The surface covered by our nanobody was a patch of helices and adjoining loops, where hydrophobic side chains lay among lysines and an arginine. It belonged to an OsmC family protein from a Candidatus Bathyarchaeota archaeon. Every structure and every effect on binding here was computed, not measured.

The target: MKKTGPASYHAETPSGTVTFGGGSPSPMDTVAASLGACLAISISKTLGVMRQKLDDIEIRLSFERKEEEPKIFEYFNIHLILRGEALSPAKVEKALHMSEESICPVSVILGLSGAQMRTTFAIENKTVS

The starting nanobody: QVQLVESGGGLVQAGGSLRLSCAASGSKYIMNVFGWYRQAPGKQRDFLAVIFINGGSDYADSVKGRFTISRDNAKNTAYLQMNSLKVEDTAVYYCAALEFGYGFNEYWGQGTQVTVSS

Folding the sequences together gives this model.
Amino acid sequence: MKKTGPASYHAETPSGTVTFGGGSPSPMDTVAASLGACLAISISKTLGVMRQKLDDIEIRLSFERKEEEPKIFEYFNIHLILRGEALSPAKVEKALHMSEESICPVSVILGLSGAQMRTTFAIENKTVS
Amino acid sequence: QVQLVESGGGLVQAGGSLRLSCAASGSKYIMNVFGWYRQAPGKQRDFLAVIFINGGSDYADSVKGRFTISRDNAKNTAYLQMNSLKVEDTAVYYCAALEFGYGFNEYWGQGTQVTVSS
Repeated sequence: MKKTGPASYHAETPSGTVTFGGGSPSPMDTVAASLGACLAISISKTLGVMRQKLDDIEIRLSFERKEEEPKIFEYFNIHLILRGEALSPAKVEKALHMSEESICPVSVILGLSGAQMRTTFAIENKTVS
Repeated sequence: QVQLVESGGGLVQAGGSLRLSCAASGSKYIMNVFGWYRQAPGKQRDFLAVIFINGGSDYADSVKGRFTISRDNAKNTAYLQMNSLKVEDTAVYYCAALEFGYGFNEYWGQGTQVTVSS
């Protein structure tokens, strides 16, 4: 971790550089974004394995922190919008459940810290006339 | 570099059984998801079954009740038990796996031929 400006830092990882502060997301925002990205990737790949035709996935994520210091995560509110063709709600729910509990390590880590996941989804299949 | 190797294919009489294996090698990580698929001549590759790292599974309606997917995490291997085989089950069978290690990676095996004779 290197400081690159006033309250600005970057981290070199084996797969690239991540920037924090100074107009970039806070560390807590970055953890939350990592959860969203991990869930989006794992759900999308799992649905692909189940041959569900997913065209797009959008994750709307917010979080609340505990009042007591150091104010770690208490709740994640996660809403997924899945757009595709003939997506099965049952298969989407299965993929979501497996991702949260076992496939997405970010979700597992945050759950072990005591954070609760409040997850919902909506399916927007292609319109039929 | 991760490799998936299918085995257990071959020629079988209708009504018979086969057990396919898919062994993943070259990874530090247990595969998060294994899937089985098949492709008959002139057709698209069809989904058959999926199994997750915790043992949960799901099936295509066309094979539910006849096929059973399982896994051995210690061997990083998935299996497809195929019972009551029909001539229509003749195809090349493929294994796929998802690995969540450093990245989120998808791997495919080379395929194994299953031929069901009447």

Residues are numbered sequentially along each chain, not by an antibody scheme.

## Trial 1: Position 33

We began in the binder's CDR1 with Val33 to Ile. The valine only grazed the target's Val49 and Ile103. The variant was predicted to bind better and became the working design.

Isoleucine packed against both residues and the target's Thr46, so its extra carbon probably filled some hydrophobic space. Elsewhere, binder Tyr59 gained a backbone hydrogen bond to target Lys91, while binder Phe52 lost contact with target Lys94.

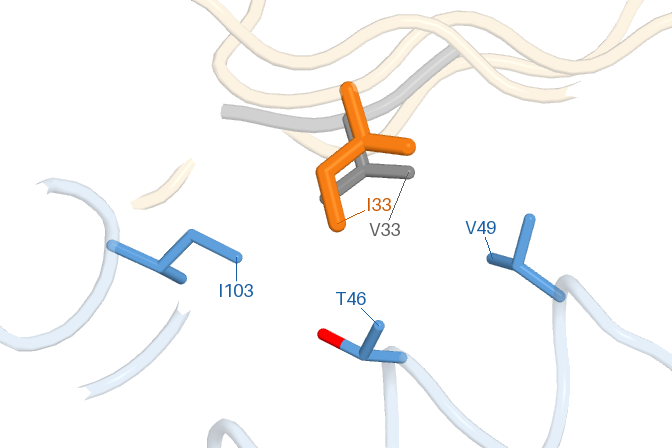
Val33 to Ile beside target Thr46, Val49 and Ile103, with the old side chain gray, the new one orange and target residues blue. Each close-up shows one of several predicted models, with close polar atoms joined by dashes; the discussion ignores those that don't recur across predictions.

## Trial 2: Positions 32 and 58

Next came Asn32 to Thr with Asp58 to Asn. Asn32 brushed the target's Ser102 and Ile103; Asp58, in CDR2, packed against its Met50 and formed a salt bridge with its Lys91. Predicted affinity was essentially unchanged, and neither substitution was kept.

Thr32 rested on target Ile103, and Asn58 replaced the salt bridge with a hydrogen bond. The charge seemed dispensable, although other new contacts may have compensated.

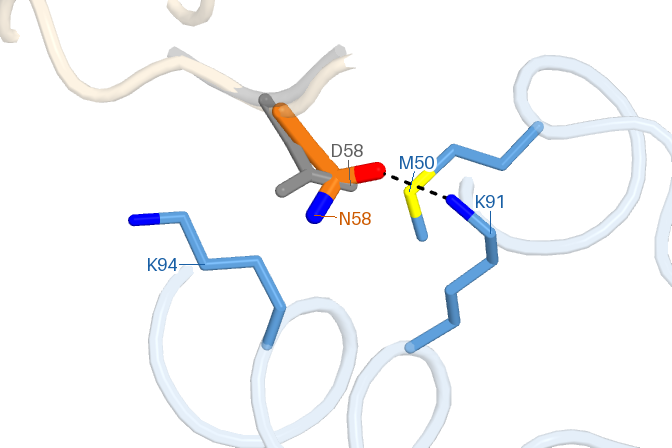
Asp58 to Asn with target Met50, Lys91 and Lys94.

## Trial 3: Positions 58 and 104

Here Asp58 to His accompanied Phe104 to Pro. The aspartate touched target Met50 and Lys91, and the CDR3 phenylalanine lay against target Ile41 and Lys45. The modelled interaction was severely undermined, and we dropped both.

No reliable pose emerged. Proline removes an aromatic ring and constrains the backbone, while histidine gives up the negative charge; either could have been responsible.

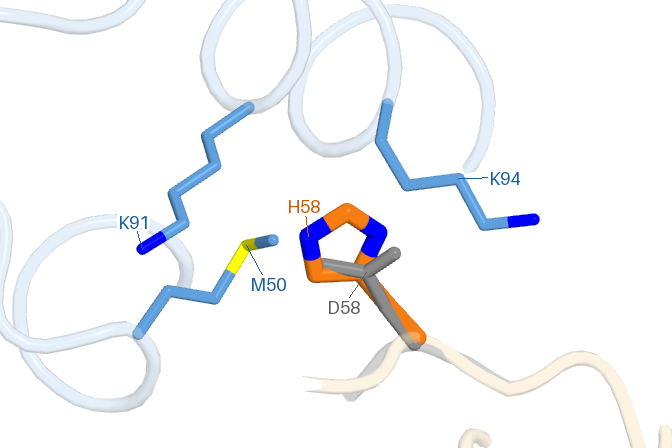
Asp58 to His with target Met50, Lys91 and Lys94.

## Trial 4: Position 56

Gly56 to Ser added a side chain at a CDR2 position with no steady target contact. Predicted binding stayed flat, so the glycine remained.

The serine donated or accepted a hydrogen bond with target Lys94. Such a bond may gain little when water can serve both partners equally well.

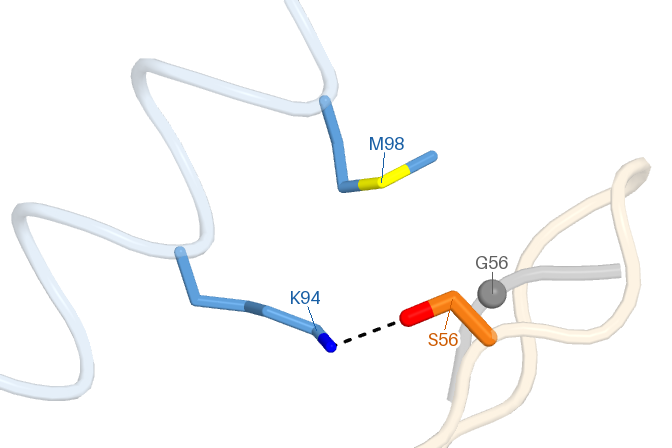
Gly56 to Ser near target Lys94 and Met98.

## Trial 5: Position 54

Asn54 to Ser shortened a CDR2 residue that rested on target Ser102. It seemed to leave predicted complex formation unaffected and was not adopted.

Serine only skimmed the target's Met98, Glu101 and Ser102, suggesting that the original contact contributed little.

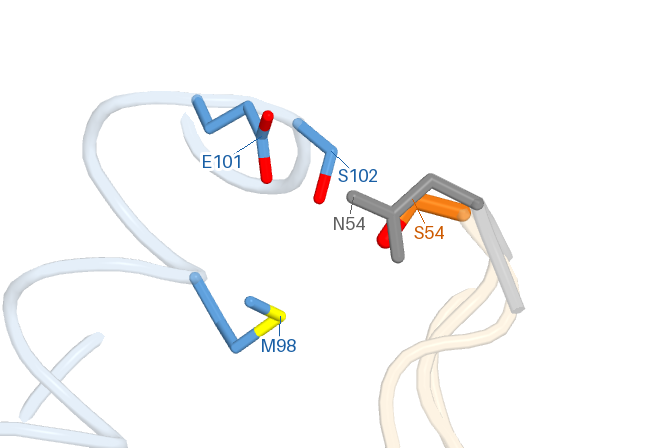
Asn54 to Ser near target Met98, Glu101 and Ser102.

## Trial 6: Positions 50 and 52

We then paired Val50 to Asn with Phe52 to Trp. The binder's valine packed against target Val49 and Met50, and its phenylalanine against target Thr46, Met98 and Ile103. The variant was expected to bind far worse and was discarded.

It could not be placed with confidence. A polar amide among hydrophobic groups could be costly, as could a larger ring, and this trial could not separate the two.

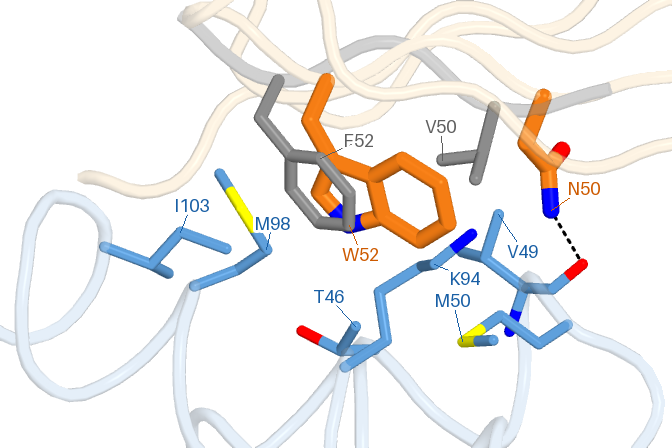
Val50 to Asn and Phe52 to Trp among target Thr46, Val49, Met50, Lys94, Met98 and Ile103.

## Trial 7: Positions 50 and 58

Val50 to Gln came with Asp58 to Phe. Both original residues touched target Met50, with the valine also on Val49 and the aspartate bridging to Lys91. The calculation showed a large loss in affinity, and the working design stood.

Again there was no trustworthy pose. Both variants with an amide at binder position 50 had fared badly, consistent with a need for hydrophobicity there, but each carried a second substitution.

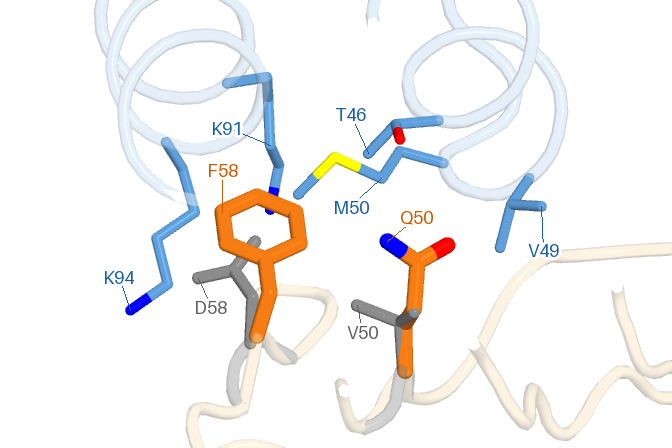
Val50 to Gln and Asp58 to Phe, laid onto the earlier design's pose, with target Thr46, Val49, Met50, Lys91 and Lys94.

## Trial 8: Position 53

Ile53 to Thr changed a CDR2 residue that just reached target Ser102. The predicted interaction was undisturbed, and we retained isoleucine.

Threonine made the same glancing contact, so polarity probably mattered little at this edge.

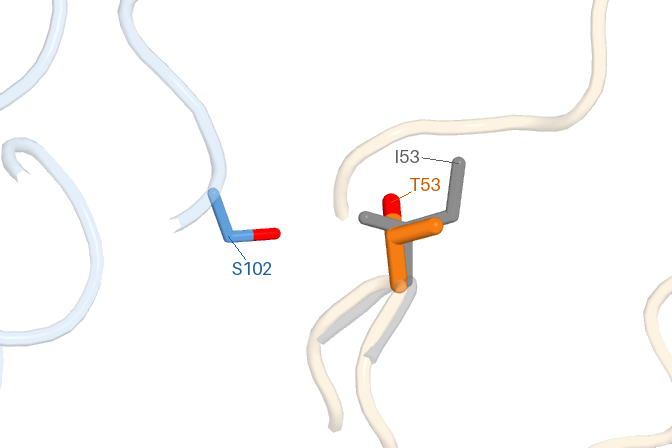
Ile53 to Thr beside target Ser102.

## Trial 9: Position 98

In the binder's CDR3, Leu98 to Phe replaced a side chain lying against target Lys45 and Val49. Predicted binding went up sharply, and this became the working design.

The phenylalanine packed only against target Val49. Binder Phe52 regained target Lys94, while binder Ile33 and Phe104 lost target Thr46 and Ile41, respectively. These contacts did not explain so large a gain; the ring may have fitted more snugly or steadied the loop.

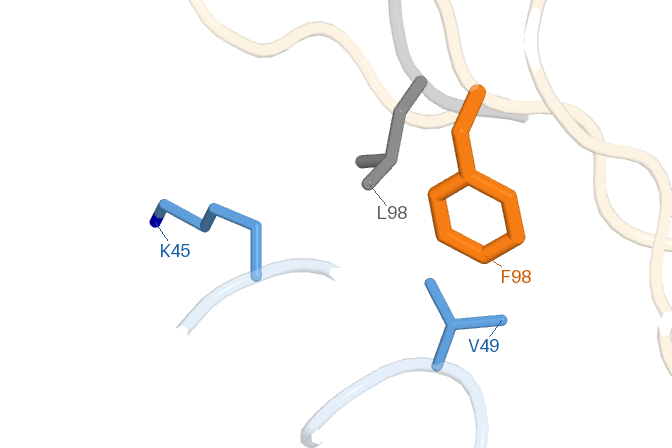
Leu98 to Phe with target Lys45 and Val49.

## Trial 10: Positions 58 and 100

Asp58 to Phe was now combined with Phe100 to Ala. The aspartate still touched target Met50 and Lys91, and Phe100, in CDR3, packed against target Lys45 and Ile103. The pair seemed to strongly disfavor complex formation in the model and was set aside.

Phe58 spread over the target's Met50, Ala90, Lys91 and Lys94, but the salt bridge and binder Tyr59's backbone hydrogen bond disappeared. Ala100 kept only target Ile103. Losing the ring at 100 was a plausible cause, though Phe58 could also have been at fault.

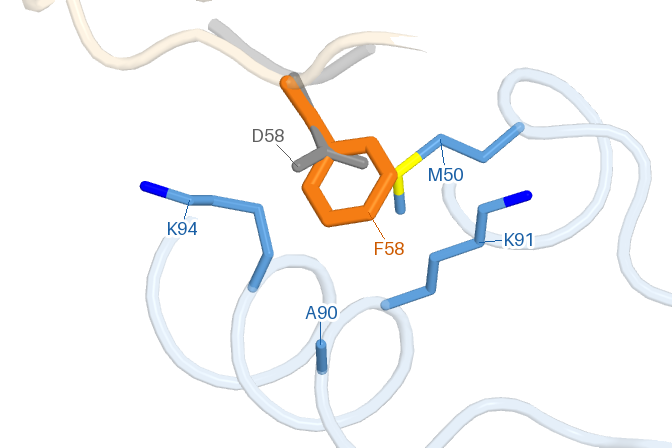
Asp58 to Phe with target Met50, Ala90, Lys91 and Lys94.

## Trial 11: Positions 56 and 58

We next tried Gly56 to Ser with Asp58 to Met. The glycine had no steady partner, while the aspartate held its contacts with target Met50 and Lys91. This variant was predicted to bind better, and both substitutions entered the working design.

Ser56 hydrogen-bonded to target Lys94, and Met58 packed against target Met50, Ala90, Lys91 and Lys94. Lysines have long hydrocarbon stems, which a flexible methionine can plausibly nestle against. Serine alone had been neutral in an earlier design, hinting at a role for methionine, but the gain could be credited only to the pair.

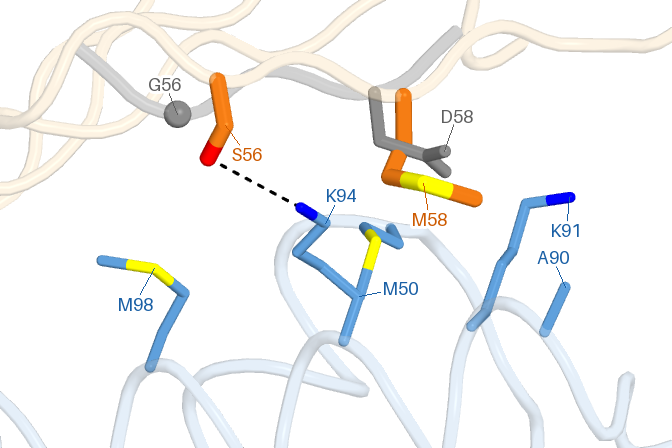
Gly56 to Ser and Asp58 to Met with target Met50, Ala90, Lys91, Lys94 and Met98.

## Trial 12: Position 56

Ser56 to Leu replaced the residue hydrogen-bonded to target Lys94. The result was a loss in computed affinity, so serine stayed.

Leucine packed against that lysine without the bond. Since glycine had also lacked the bond at no evident cost, hydrophobic bulk beside the charged group was perhaps the problem.

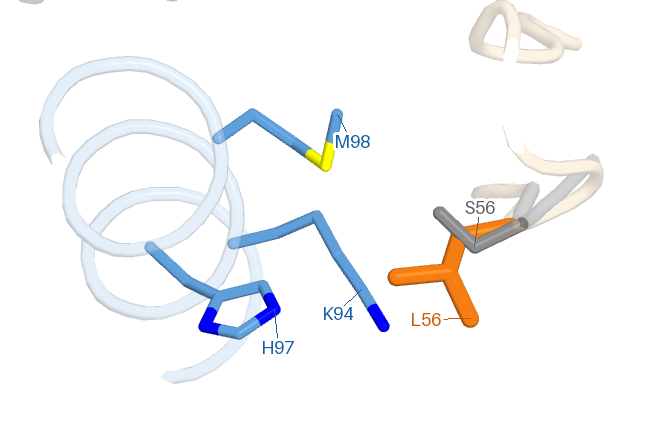
Ser56 to Leu near target Lys94, His97 and Met98.

## Trial 13: Position 57

Ser57 to Thr altered a CDR2 residue in faint contact with target Lys94. The modelled interaction was no stronger or weaker, and the substitution was not kept.

Threonine touched the lysine just as lightly, its added methyl apparently finding no partner.

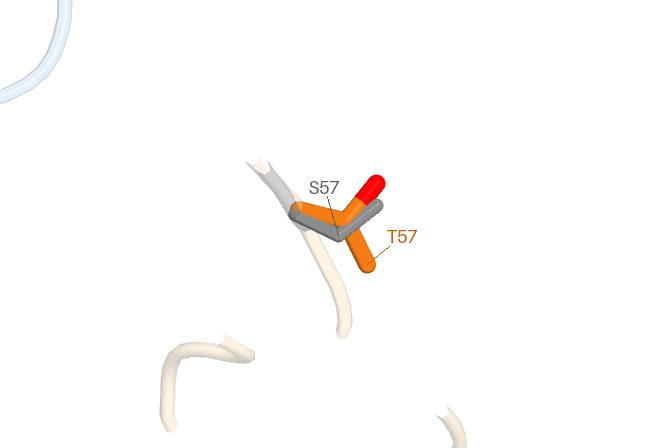
Ser57 to Thr, with no target residue close enough to draw.

## Trial 14: Position 31

Met31 to Ile changed a CDR1 residue with no consistent hold on the target. Expected binding stayed level, and methionine remained.

Isoleucine found no steady contact either, which probably explained the indifference. Binder Ile33 lost its packing against target Val49 without apparent penalty.

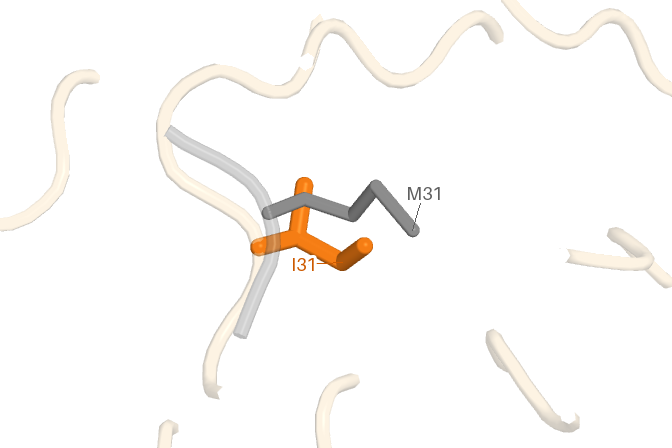
Met31 to Ile, with no target residue within drawing range.

## Trial 15: Position 32

Asn32 to His concerned a CDR1 residue that, in this working design, made no steady target contact. It appeared to leave predicted complex formation unaffected and was not carried forward.

Histidine packed against target Ile103, as threonine had earlier, so that extra contact seemed to be worth little.

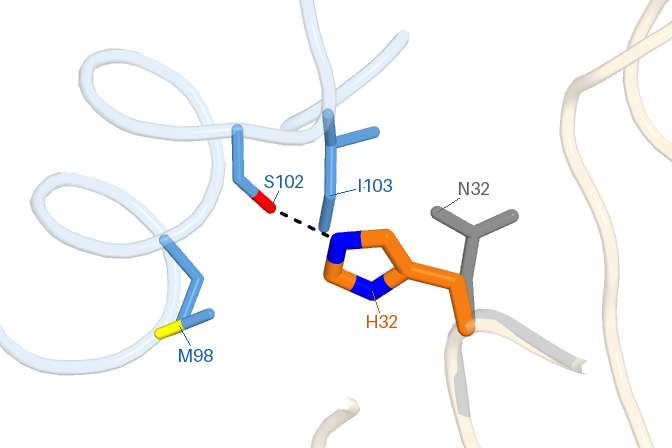
Asn32 to His near target Met98, Ser102 and Ile103.

## What the predictions favored

The best design carried Val33 to Ile, Gly56 to Ser, Asp58 to Met and Leu98 to Phe. It was predicted to bind far better than the starting nanobody, with a moderately confident interface.

Its sequence: QVQLVESGGGLVQAGGSLRLSCAASGSKYIMNIFGWYRQAPGKQRDFLAVIFINGSSMYADSVKGRFTISRDNAKNTAYLQMNSLKVEDTAVYYCAAFEFGYGFNEYWGQGTQVTVSS

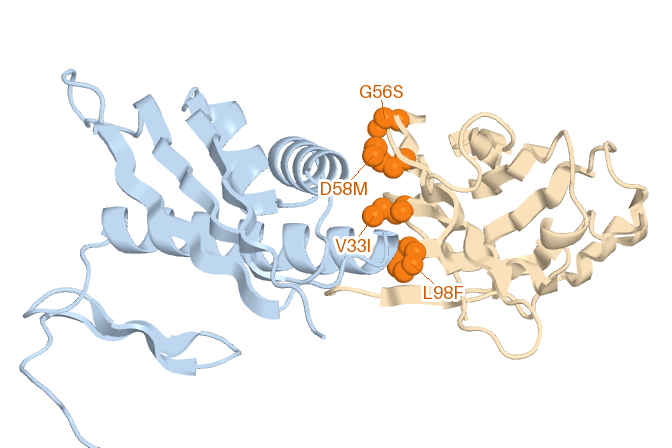
The final complex, with the target pale blue, the binder pale orange and the substituted side chains as orange spheres.

The predictions favored hydrophobic cover around the target's Val49 and Met50. Binder Ile33, Phe98 and Phe104 met Val49, whose backbone hydrogen-bonded to binder Tyr37, while binder Phe47, Val50 and Met58 met Met50. Binder Phe52 covered target Thr46, Lys94 and Met98, and binder Phe100 covered target Lys45 and Ile103. Near target Lys91 and Lys94, the preferred pairing was a flexible methionine at binder position 58 and a small, polar serine at 56, with no salt bridge required.

The predictions argued against leucine at binder position 56. With less certainty, because they came in pairs, they also argued against amides at 50, tryptophan at 52, rings at 58, and removing the rings at 100 or 104. Binder positions 31, 32, 53, 54 and 57 tolerated the substitutions tried but offered no predicted gain.